User: The target is XoxI protein from Bacillales.

Target sequence: MVNSQEISFTQVPDGTGSSILAKNKAKGMLDVHSPPLRSTYAVAKSSANRLRDYIYARAKTYNGDGSLIKSKSASATKADFIGVKAMNGTSLDDSAIGTHIYKLKGYKTITDQTKASW

Starting minibinder: EELEERLFDEFLSIFDDDDDSAAQFRRNSEEGTAEAFRRFSSRGRRRTARARFRLIDGRWVMTSLEIEQ

Predicted structure:
């Protein structure tokens, strides 16, 4: 069982001198998983159509009462994908939040979030 | 692009999970390289798996898998 949210962007140049020939697209995804007879978990994925100077993903899982269960994050330089998994080891009504960051020289940094529930 | 995201999902499925499991995956599609890291417990020991992948003939292929303690 999978539920997910996907968000998409085009990074905006930092000034007027940037090239308009290339579109620097970015995508954030948060998938929640409920495999049969196994622990539930969330996966945050940050991806881009071209290399980023810095790319980051974080998955946080929350109990239904709003308390944090797990927070896992990872980053990479000179990469076009980073993904991270956070376990959710408790009951129904849990939720997850993904955080996605993309840095590219000459462009404004994107920081945004995804959300999904079991 | 979807095939590449499936690589991370497939890596996540290789080992049993526990509450302290952690996994991450990074990719450089221009070089055709990717790495995955996973901490997990096996037989009461904390272990780390490191996998390296290369893009060969349009498919991502695991070229190494190392397990350390």
């Amino acid at each position: 069982m999978v539920n997910s949210q996907e968000i998409s962007f085009t990074q905006v140049p930092d000034g007027t001198g940037s090239s308009i020939l290339a579109k620097n697209k970015a995508k954030g995804m948060l998938d929640v998983h409920s495999p049969p007879l196994r622990s539930t978990y969330a996966v945050a994925k940050s991806s881009a159509n071209r290399l980023r100077d810095y790319i980051y993903a974080r998955a946080k899982t929350y109990n239904g009462d709003g308390s944090l269960i797990k927070s896992k994050s990872a980053s990479a330089t000179k990469a076009d994908f980073i993904g991270v998994k956070a376990m959710n080891g408790t009951s129904l009504d849990d939720s997850a939040i993904g955080t996605h960051i993309y840095k590219l020289k000459g462009y404004k940094t994107i920081t945004d979030q995804t959300k999904a529930s079991w | 692009e979807e095939l590449e995201e499936r690589l991370f999902d497939e890596f996540l499925s290789i080992f049993d999970d526990d509450d302290d499991s952690a996994a991450q995956f990074r990719r450089n599609s221009e070089e055709g390289t990717a790495e995955a890291f996973r901490r997990f417990s096996s037989r009461g020991r904390r272990r780390t798996a490191r996998a390296r992948f290369r893009l060969i003939d349009g498919r991502w292929v695991m070229t190494s898998l190392e397990i350390e303690q």

Expert: All structures and outcomes here are computer predictions, not measurements.

User: What does Glu4→Pro/Glu5→Ser/Arg27→Val do? In the binder's first helix, Glu4 has no steady contact and Glu5 salt-bridges target Lys27. Arg27, in its first strand, pairs backbones with target Asp80 and Phe81 and salt-bridges Asp80.

Expert: Predicted binding is greatly improved, making this the incumbent. Val27 keeps the pairing, Ser5 hydrogen-bonds to target Lys45, and all three pack against Phe81. Surrounding that aromatic ring with compact side chains probably outweighs the lost salt bridges.

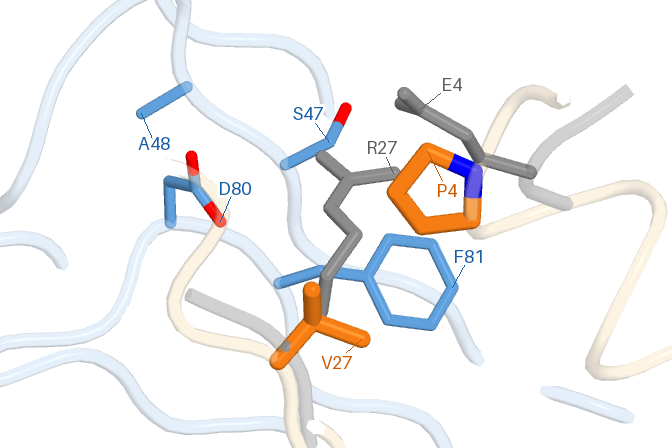
Arg27→Val and Glu4→Pro near target Asp80 and Phe81, with old side chains gray, new ones orange and target residues blue. In every panel, a dashed line is a polar contact in that particular model; the text counts only contacts that most of the models share.

User: Next is Ser21→Val/Ala22→Glu/Val27→Ile. Loop residue Ser21 touches target Met87, strand residue Ala22 touches Lys72, and Val27 lies against Phe81.

Expert: It comes out far behind in the prediction. Ile27 preserves the pairing and Val21's backbone bonds to Lys72, but Glu22 only grazes that lysine. Its charge may be poor compensation for alanine's packing.

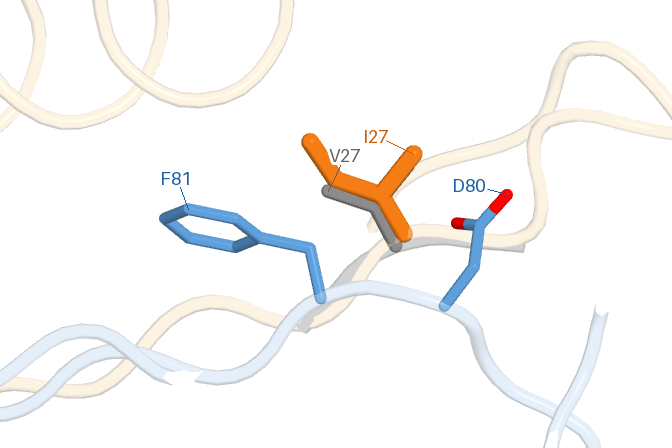
Val27→Ile beside target Asp80 and Phe81.

User: And Ser21→Val/Arg26→Ala/Arg38→Ala? Ser21 touches target Met87, Arg26 rests on target Ala76, and the binder's second-strand Arg38 has no steady contact.

Expert: This is a predicted gain and becomes the incumbent. Val21 packs against target Lys85, Ala26 makes only glancing contacts, and binder Asp16 gains a backbone hydrogen bond to the target's own Arg38. Shedding two positive charges may suit this lysine-rich surface, though no swap is isolated.

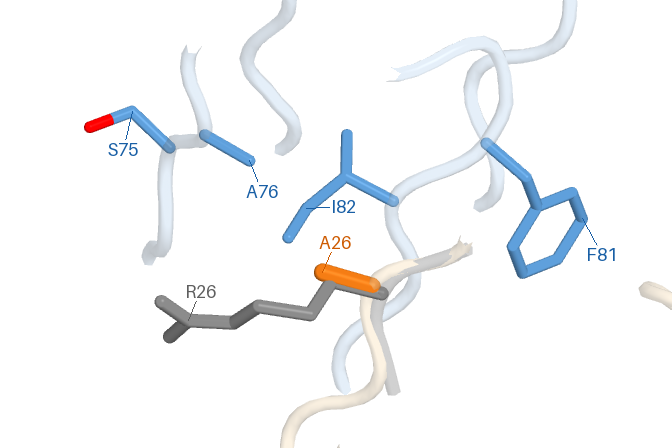
Arg26→Ala near target Ala76, Phe81 and Ile82.

User: What about Ala22→Ile/Val27→Phe/Asn28→Ser? Ala22 touches target Lys72 and Val27 pairs with Asp80 and Phe81. Asn28, ending the strand, touches Leu51 and hydrogen-bonds to Lys78's backbone.

Expert: That is a much poorer predicted binder. The pose shifts, Ile22 meets target Ala74 and Val84, Ser28 loses its contacts, and the pairing at binder positions 23 and 27 disappears. The added bulk probably pushes the strands apart.

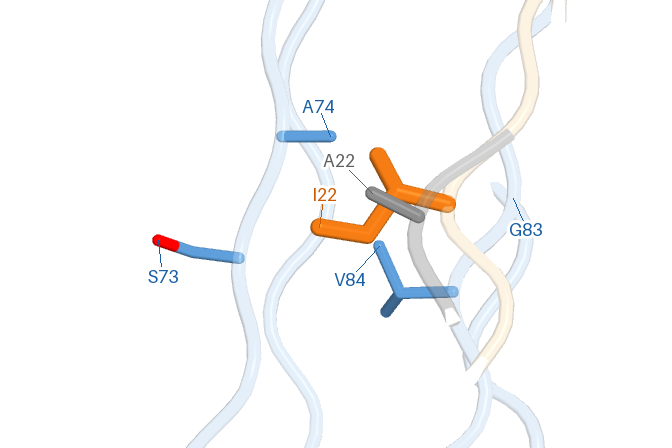
Ala22→Ile near target Ala74 and Val84, with the old binder overlaid on the new pose.

User: How does Val21→Met/Gln24→Ile/Glu30→Leu fare? The old residues touch target Lys85, Ala74 and Leu51, respectively.

Expert: Predicted binding is sharply reduced. All three contacts persist and Ile24 adds target Lys72, while binder Leu12 leaves target Val43. These small differences don't explain so large a drop.

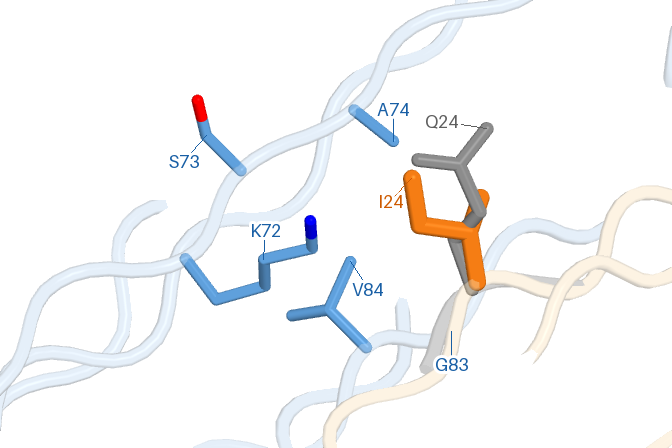
Gln24→Ile near target Lys72 and Ala74.

User: Consider Ile14→Leu/Thr33→Val/Ser41→Thr/Arg47→Tyr, in the binder's first helix and second and third strands. None steadily touches the target.

Expert: It comes out ahead in the prediction and takes over as incumbent. The new residues make no steady contact either. Leucine favors helices and the other three favor strands, so a firmer fold is one possible reason.

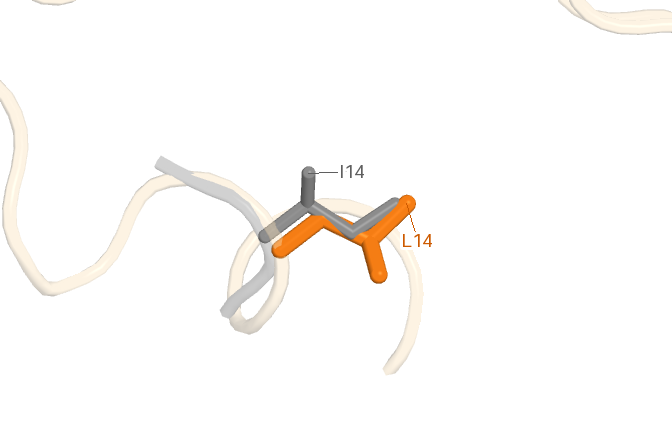
Ile14→Leu, with no target residue close enough to draw.

User: And Leu3→Ser/Ser42→Phe/Met62→Arg? These sit in the first helix and second and fourth strands, also without steady target contacts.

Expert: Predicted binding is essentially unchanged, so the incumbent stays. All three remain off the interface, which probably explains the tolerance.

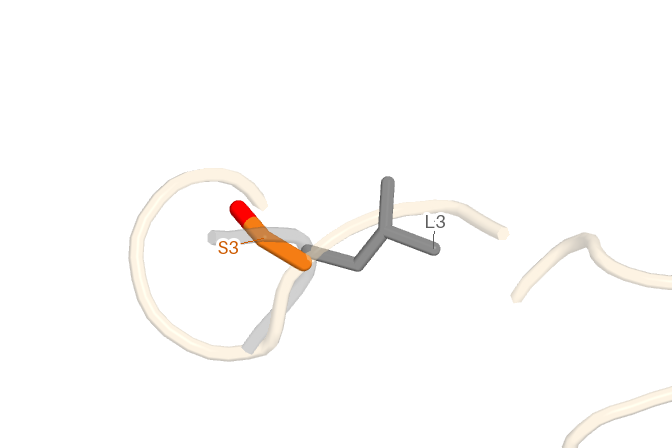
Leu3→Ser, with no target residue within drawing range.

User: Next, Ser5→Gln/Ala23→Trp/Val27→Glu/Asn28→Phe. Ser5 bonds to target Lys45, Ala23 pairs with Lys85, Val27 with Asp80 and Phe81, and Asn28 bonds to Lys78.

Expert: The predicted loss is large, with no reliable pose to read contacts from. Two bulky rings on the pairing strand, plus a negative charge near Asp80, could plausibly disrupt docking.

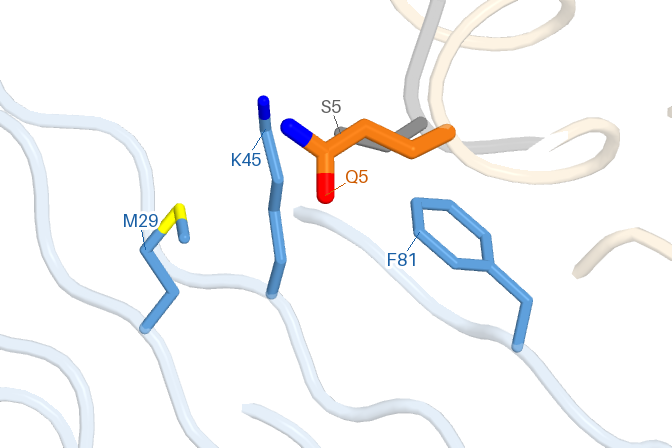
Ser5→Gln with target Met29, Lys45 and Phe81.

User: What of Ser5→Ile/Val21→Ile/Val27→Leu/Asn28→Ser? Ser5 touches target Lys45 and Phe81, Val21 touches Lys85, and Val27 and Asn28 hold the stretch from Lys78 to Phe81.

Expert: It falls far behind in the prediction. Ile5 packs on target Met29 and Lys45 without serine's hydrogen bond, and Ile21 keeps Lys85. Leu27 merely brushes Asp80 and Ser28 makes no steady contact, suggesting that this end of the strand comes loose.

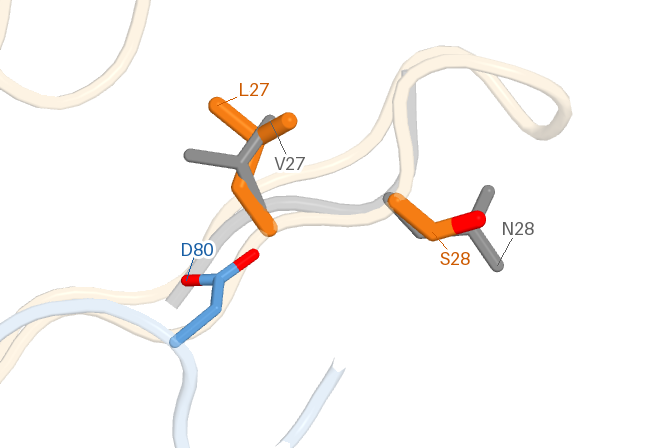
Val27→Leu and Asn28→Ser near target Asp80, with the old binder overlaid on the new pose.

User: How about Leu12→Ile/Gln24→Ala/Asn28→Leu? Helix residue Leu12 packs against target Val43 and Lys85, Gln24 against Ala74, and Asn28 against Leu51 while bonding to Lys78.

Expert: Predicted binding drops steeply and the pose moves. Ile12 scarcely reaches its partners, Ala24 meets target Ile82, Leu28 loses contact, and some strand pairing breaks. Leucine cannot replace asparagine's side-chain hydrogen bonding, which may contribute.

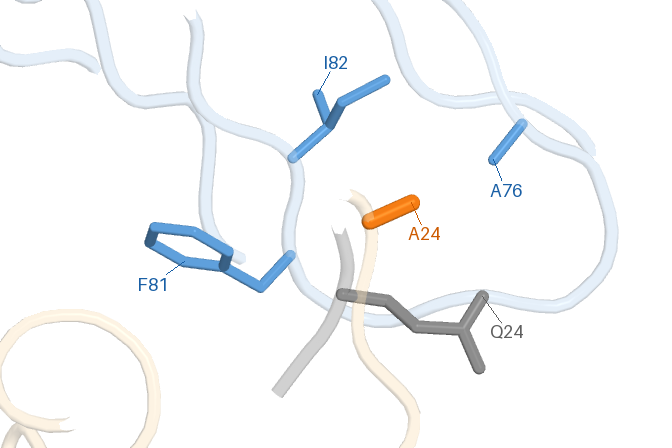
Gln24→Ala near target Ala76, Phe81 and Ile82, with the old binder overlaid on the new pose.

User: And Val21→Pro/Ala23→Gln/Ser29→Ala? Val21 touches target Lys85, Ala23 pairs with it, and loop residue Ser29 bonds to Asp80 through backbone and side chain.

Expert: The result is a far poorer predicted binder. Pro21 moves to target Met87, Gln23 loses the pairing, and Ala29 keeps only the backbone bond. The strand is probably weakened at both ends.

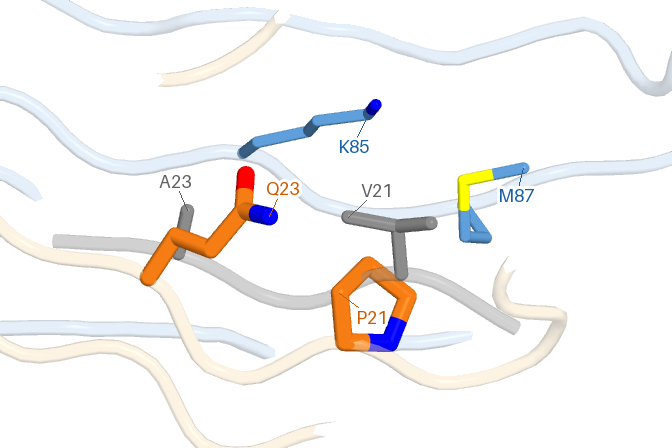
Ala23→Gln and Val21→Pro near target Lys85 and Met87.

User: What happens with Leu12→Ile/Val27→Trp/Ser29→Asn? Leu12 touches target Val43 and Lys85, while Val27 and Ser29 both bond to Asp80.

Expert: There is a large predicted loss. Ile12 retains only Lys85, Trp27 hardly touches Asp80, Asn29 lets go, and binder Ala23 unpairs. Tryptophan may be too broad to fit beside target Phe81.

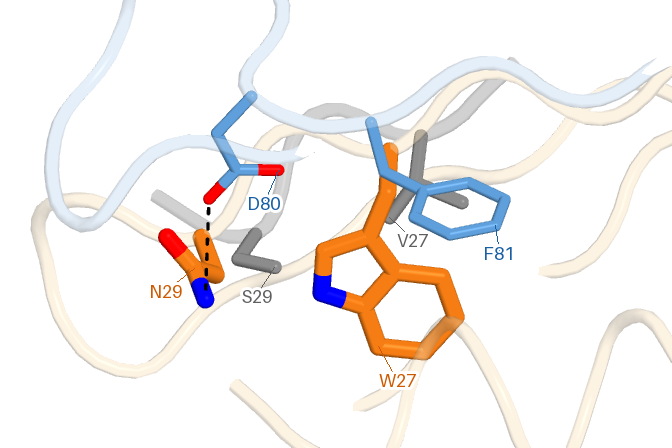
Val27→Trp and Ser29→Asn near target Asp80 and Phe81.

User: Next is Phe8→Ile/Leu12→Val/Val21→Ser. Helix residue Phe8 spans target Val43, Lys45, Phe81, Gly83 and Val84; Leu12 touches Val43 and Lys85, and Val21 touches Lys85.

Expert: Predicted binding is reduced. Ile8 loses Val43 and Val84, Val12 trades Val43 for target Tyr41, and Ser21 returns to Met87. The smaller helix residues likely leave this hydrophobic patch underfilled.

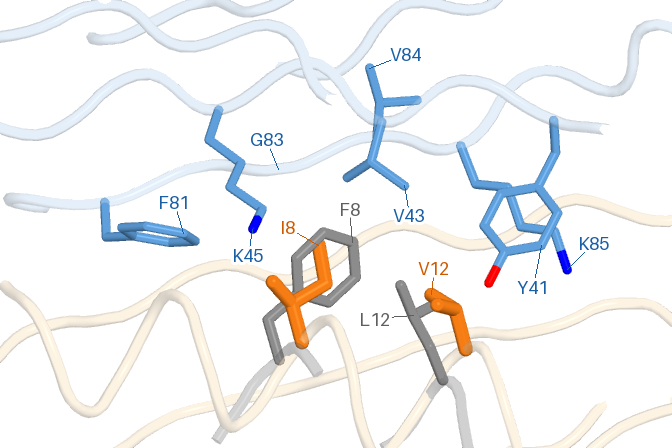
Phe8→Ile and Leu12→Val near target Tyr41, Val43, Phe81 and Lys85.

User: And Asp16→Glu/Phe25→Leu/Val27→Ile? Loop residue Asp16 makes a backbone bond to target Arg38. Phe25 and Val27 pack on Phe81 and pair with the target strand.

Expert: It comes out about level in the prediction, and the incumbent stands. All three keep those contacts, so similar chemistry seems sufficient. With Ile27 tolerated here and Val21 already adopted, Glu22 becomes the main suspect in round two.

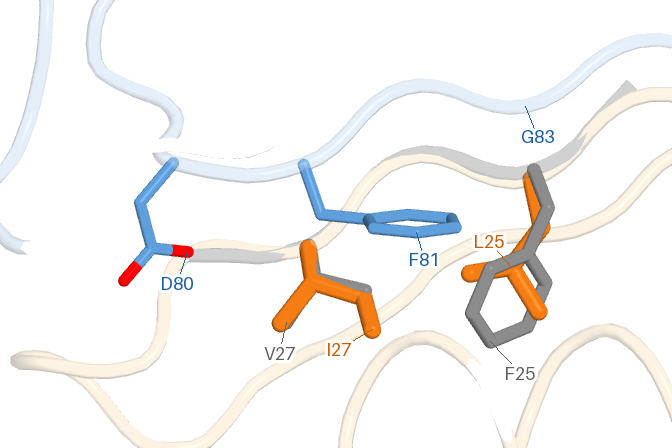
Val27→Ile and Phe25→Leu beside target Asp80, Phe81 and Gly83.

User: What about Pro4→Tyr/Asp9→Tyr/Ala26→Ile/Ser29→Arg? Pro4 touches target Phe81, helix residue Asp9 salt-bridges Lys45, Ala26 skims Ala76 and Ile82, and Ser29 bonds to Asp80.

Expert: Predicted binding barely changes, so the swaps are not kept. Tyr4 retains Phe81, Tyr9 bonds to target Asp31 and His33, Ile26 packs on Ala76 and Ile82, and Arg29 salt-bridges Asp80. These additions may be offset by binder Ser5 and Phe8 leaving Phe81 and by the lost Lys45 bridge.

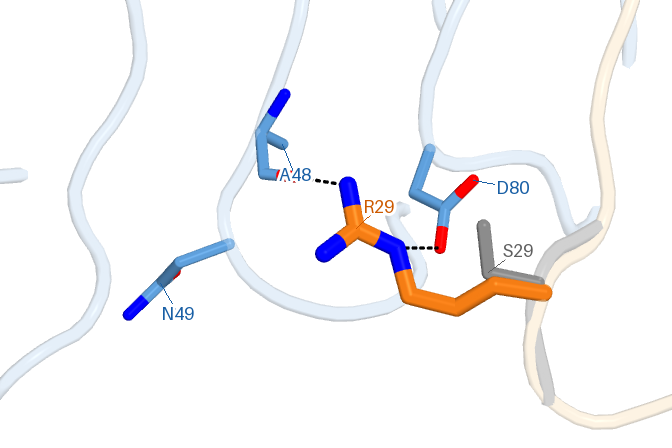
Ser29→Arg near target Ala48, Asn49 and Asp80.

User: How does Phe8→Ile/Phe25→Gly/Val27→Ile do? All three pack against target Phe81, with Phe8 also reaching Val43, Lys45, Gly83 and Val84.

Expert: It lands well behind in the prediction, by a large margin. Ile27 keeps its contacts, but Ile8 touches only Phe81 and Gly25 retains just its backbone bond to Gly83. Removing both rings probably hollows out the interface, and glycine may loosen the strand.

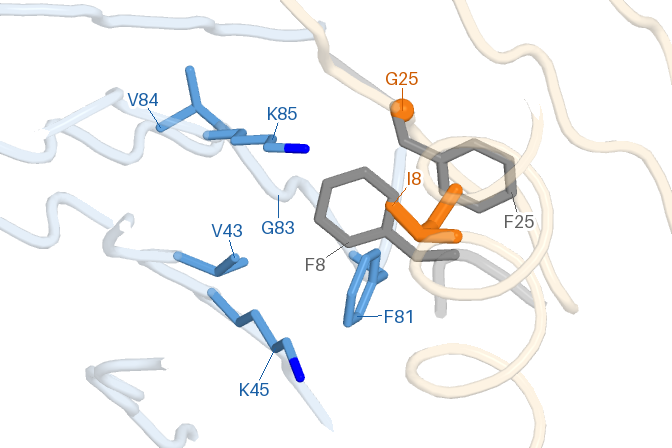
Phe8→Ile and Phe25→Gly near target Val43, Phe81 and Gly83.

User: And Phe8→Trp/Leu12→Gln/Asn28→Phe? Phe8 and Leu12 cover the patch around target Val43, while Asn28 touches Leu51 and bonds to Lys78.

Expert: Predicted binding is much reduced. Trp8 reaches target Lys85 but loses Phe81, Gln12 bonds to Lys85 but leaves Val43, and Phe28 packs on Ala76, Lys78 and Ala79 without the hydrogen bond. The new contacts apparently cannot replace the old ones.

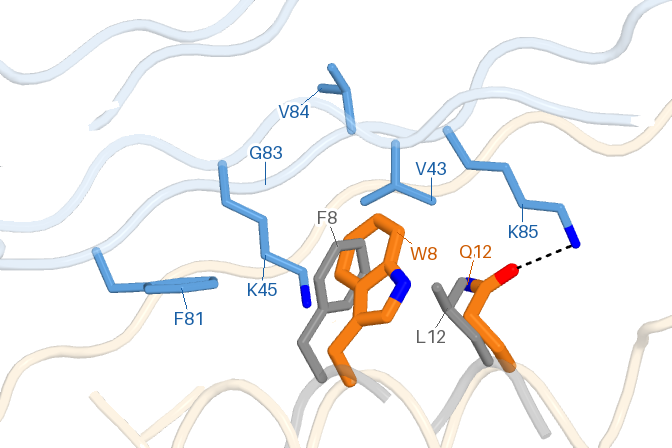
Phe8→Trp and Leu12→Gln near target Val43, Phe81 and Lys85.

User: Which design is best overall?

Expert: The round six incumbent, which also carries the swaps from rounds one and three, is a far better predicted binder than the start.

Its sequence is: EELPSRLFDEFLSLFDDDDDVAAQFAVNSEEGVAEAFARFTSRGRRYTARARFRLIDGRWVMTSLEIEQ

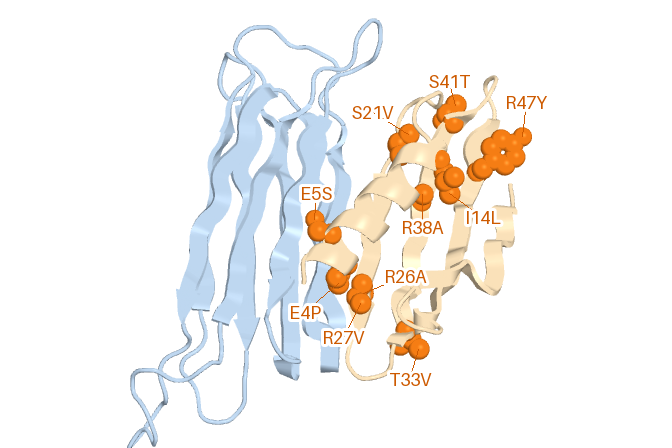
The final complex, with the target pale blue, the binder pale orange and side chains changed from the start as orange spheres.

User: What does this target want from a binder?

Expert: The predictions favor a strand whose positions 23, 25 and 27 pair with the target backbone from Asp80 to Lys85, beside a helix covering target Val43 and Phe81. On the strand, they favor alanine at 22 and 23, phenylalanine or leucine at 25, valine or isoleucine at 27, and asparagine at 28 to bond with target Lys78. Serine or arginine at 29 can engage target Asp80. On the helix, they favor Phe8 and Leu12 for hydrophobic packing, with Ser5 bonding to target Lys45.

They disfavor glycine at 25, large rings or leucine at 27, bigger residues at 22 and 23, and replacing binder Phe8, Leu12 or Asn28. Because swaps always come in groups, each single-position preference remains an inference.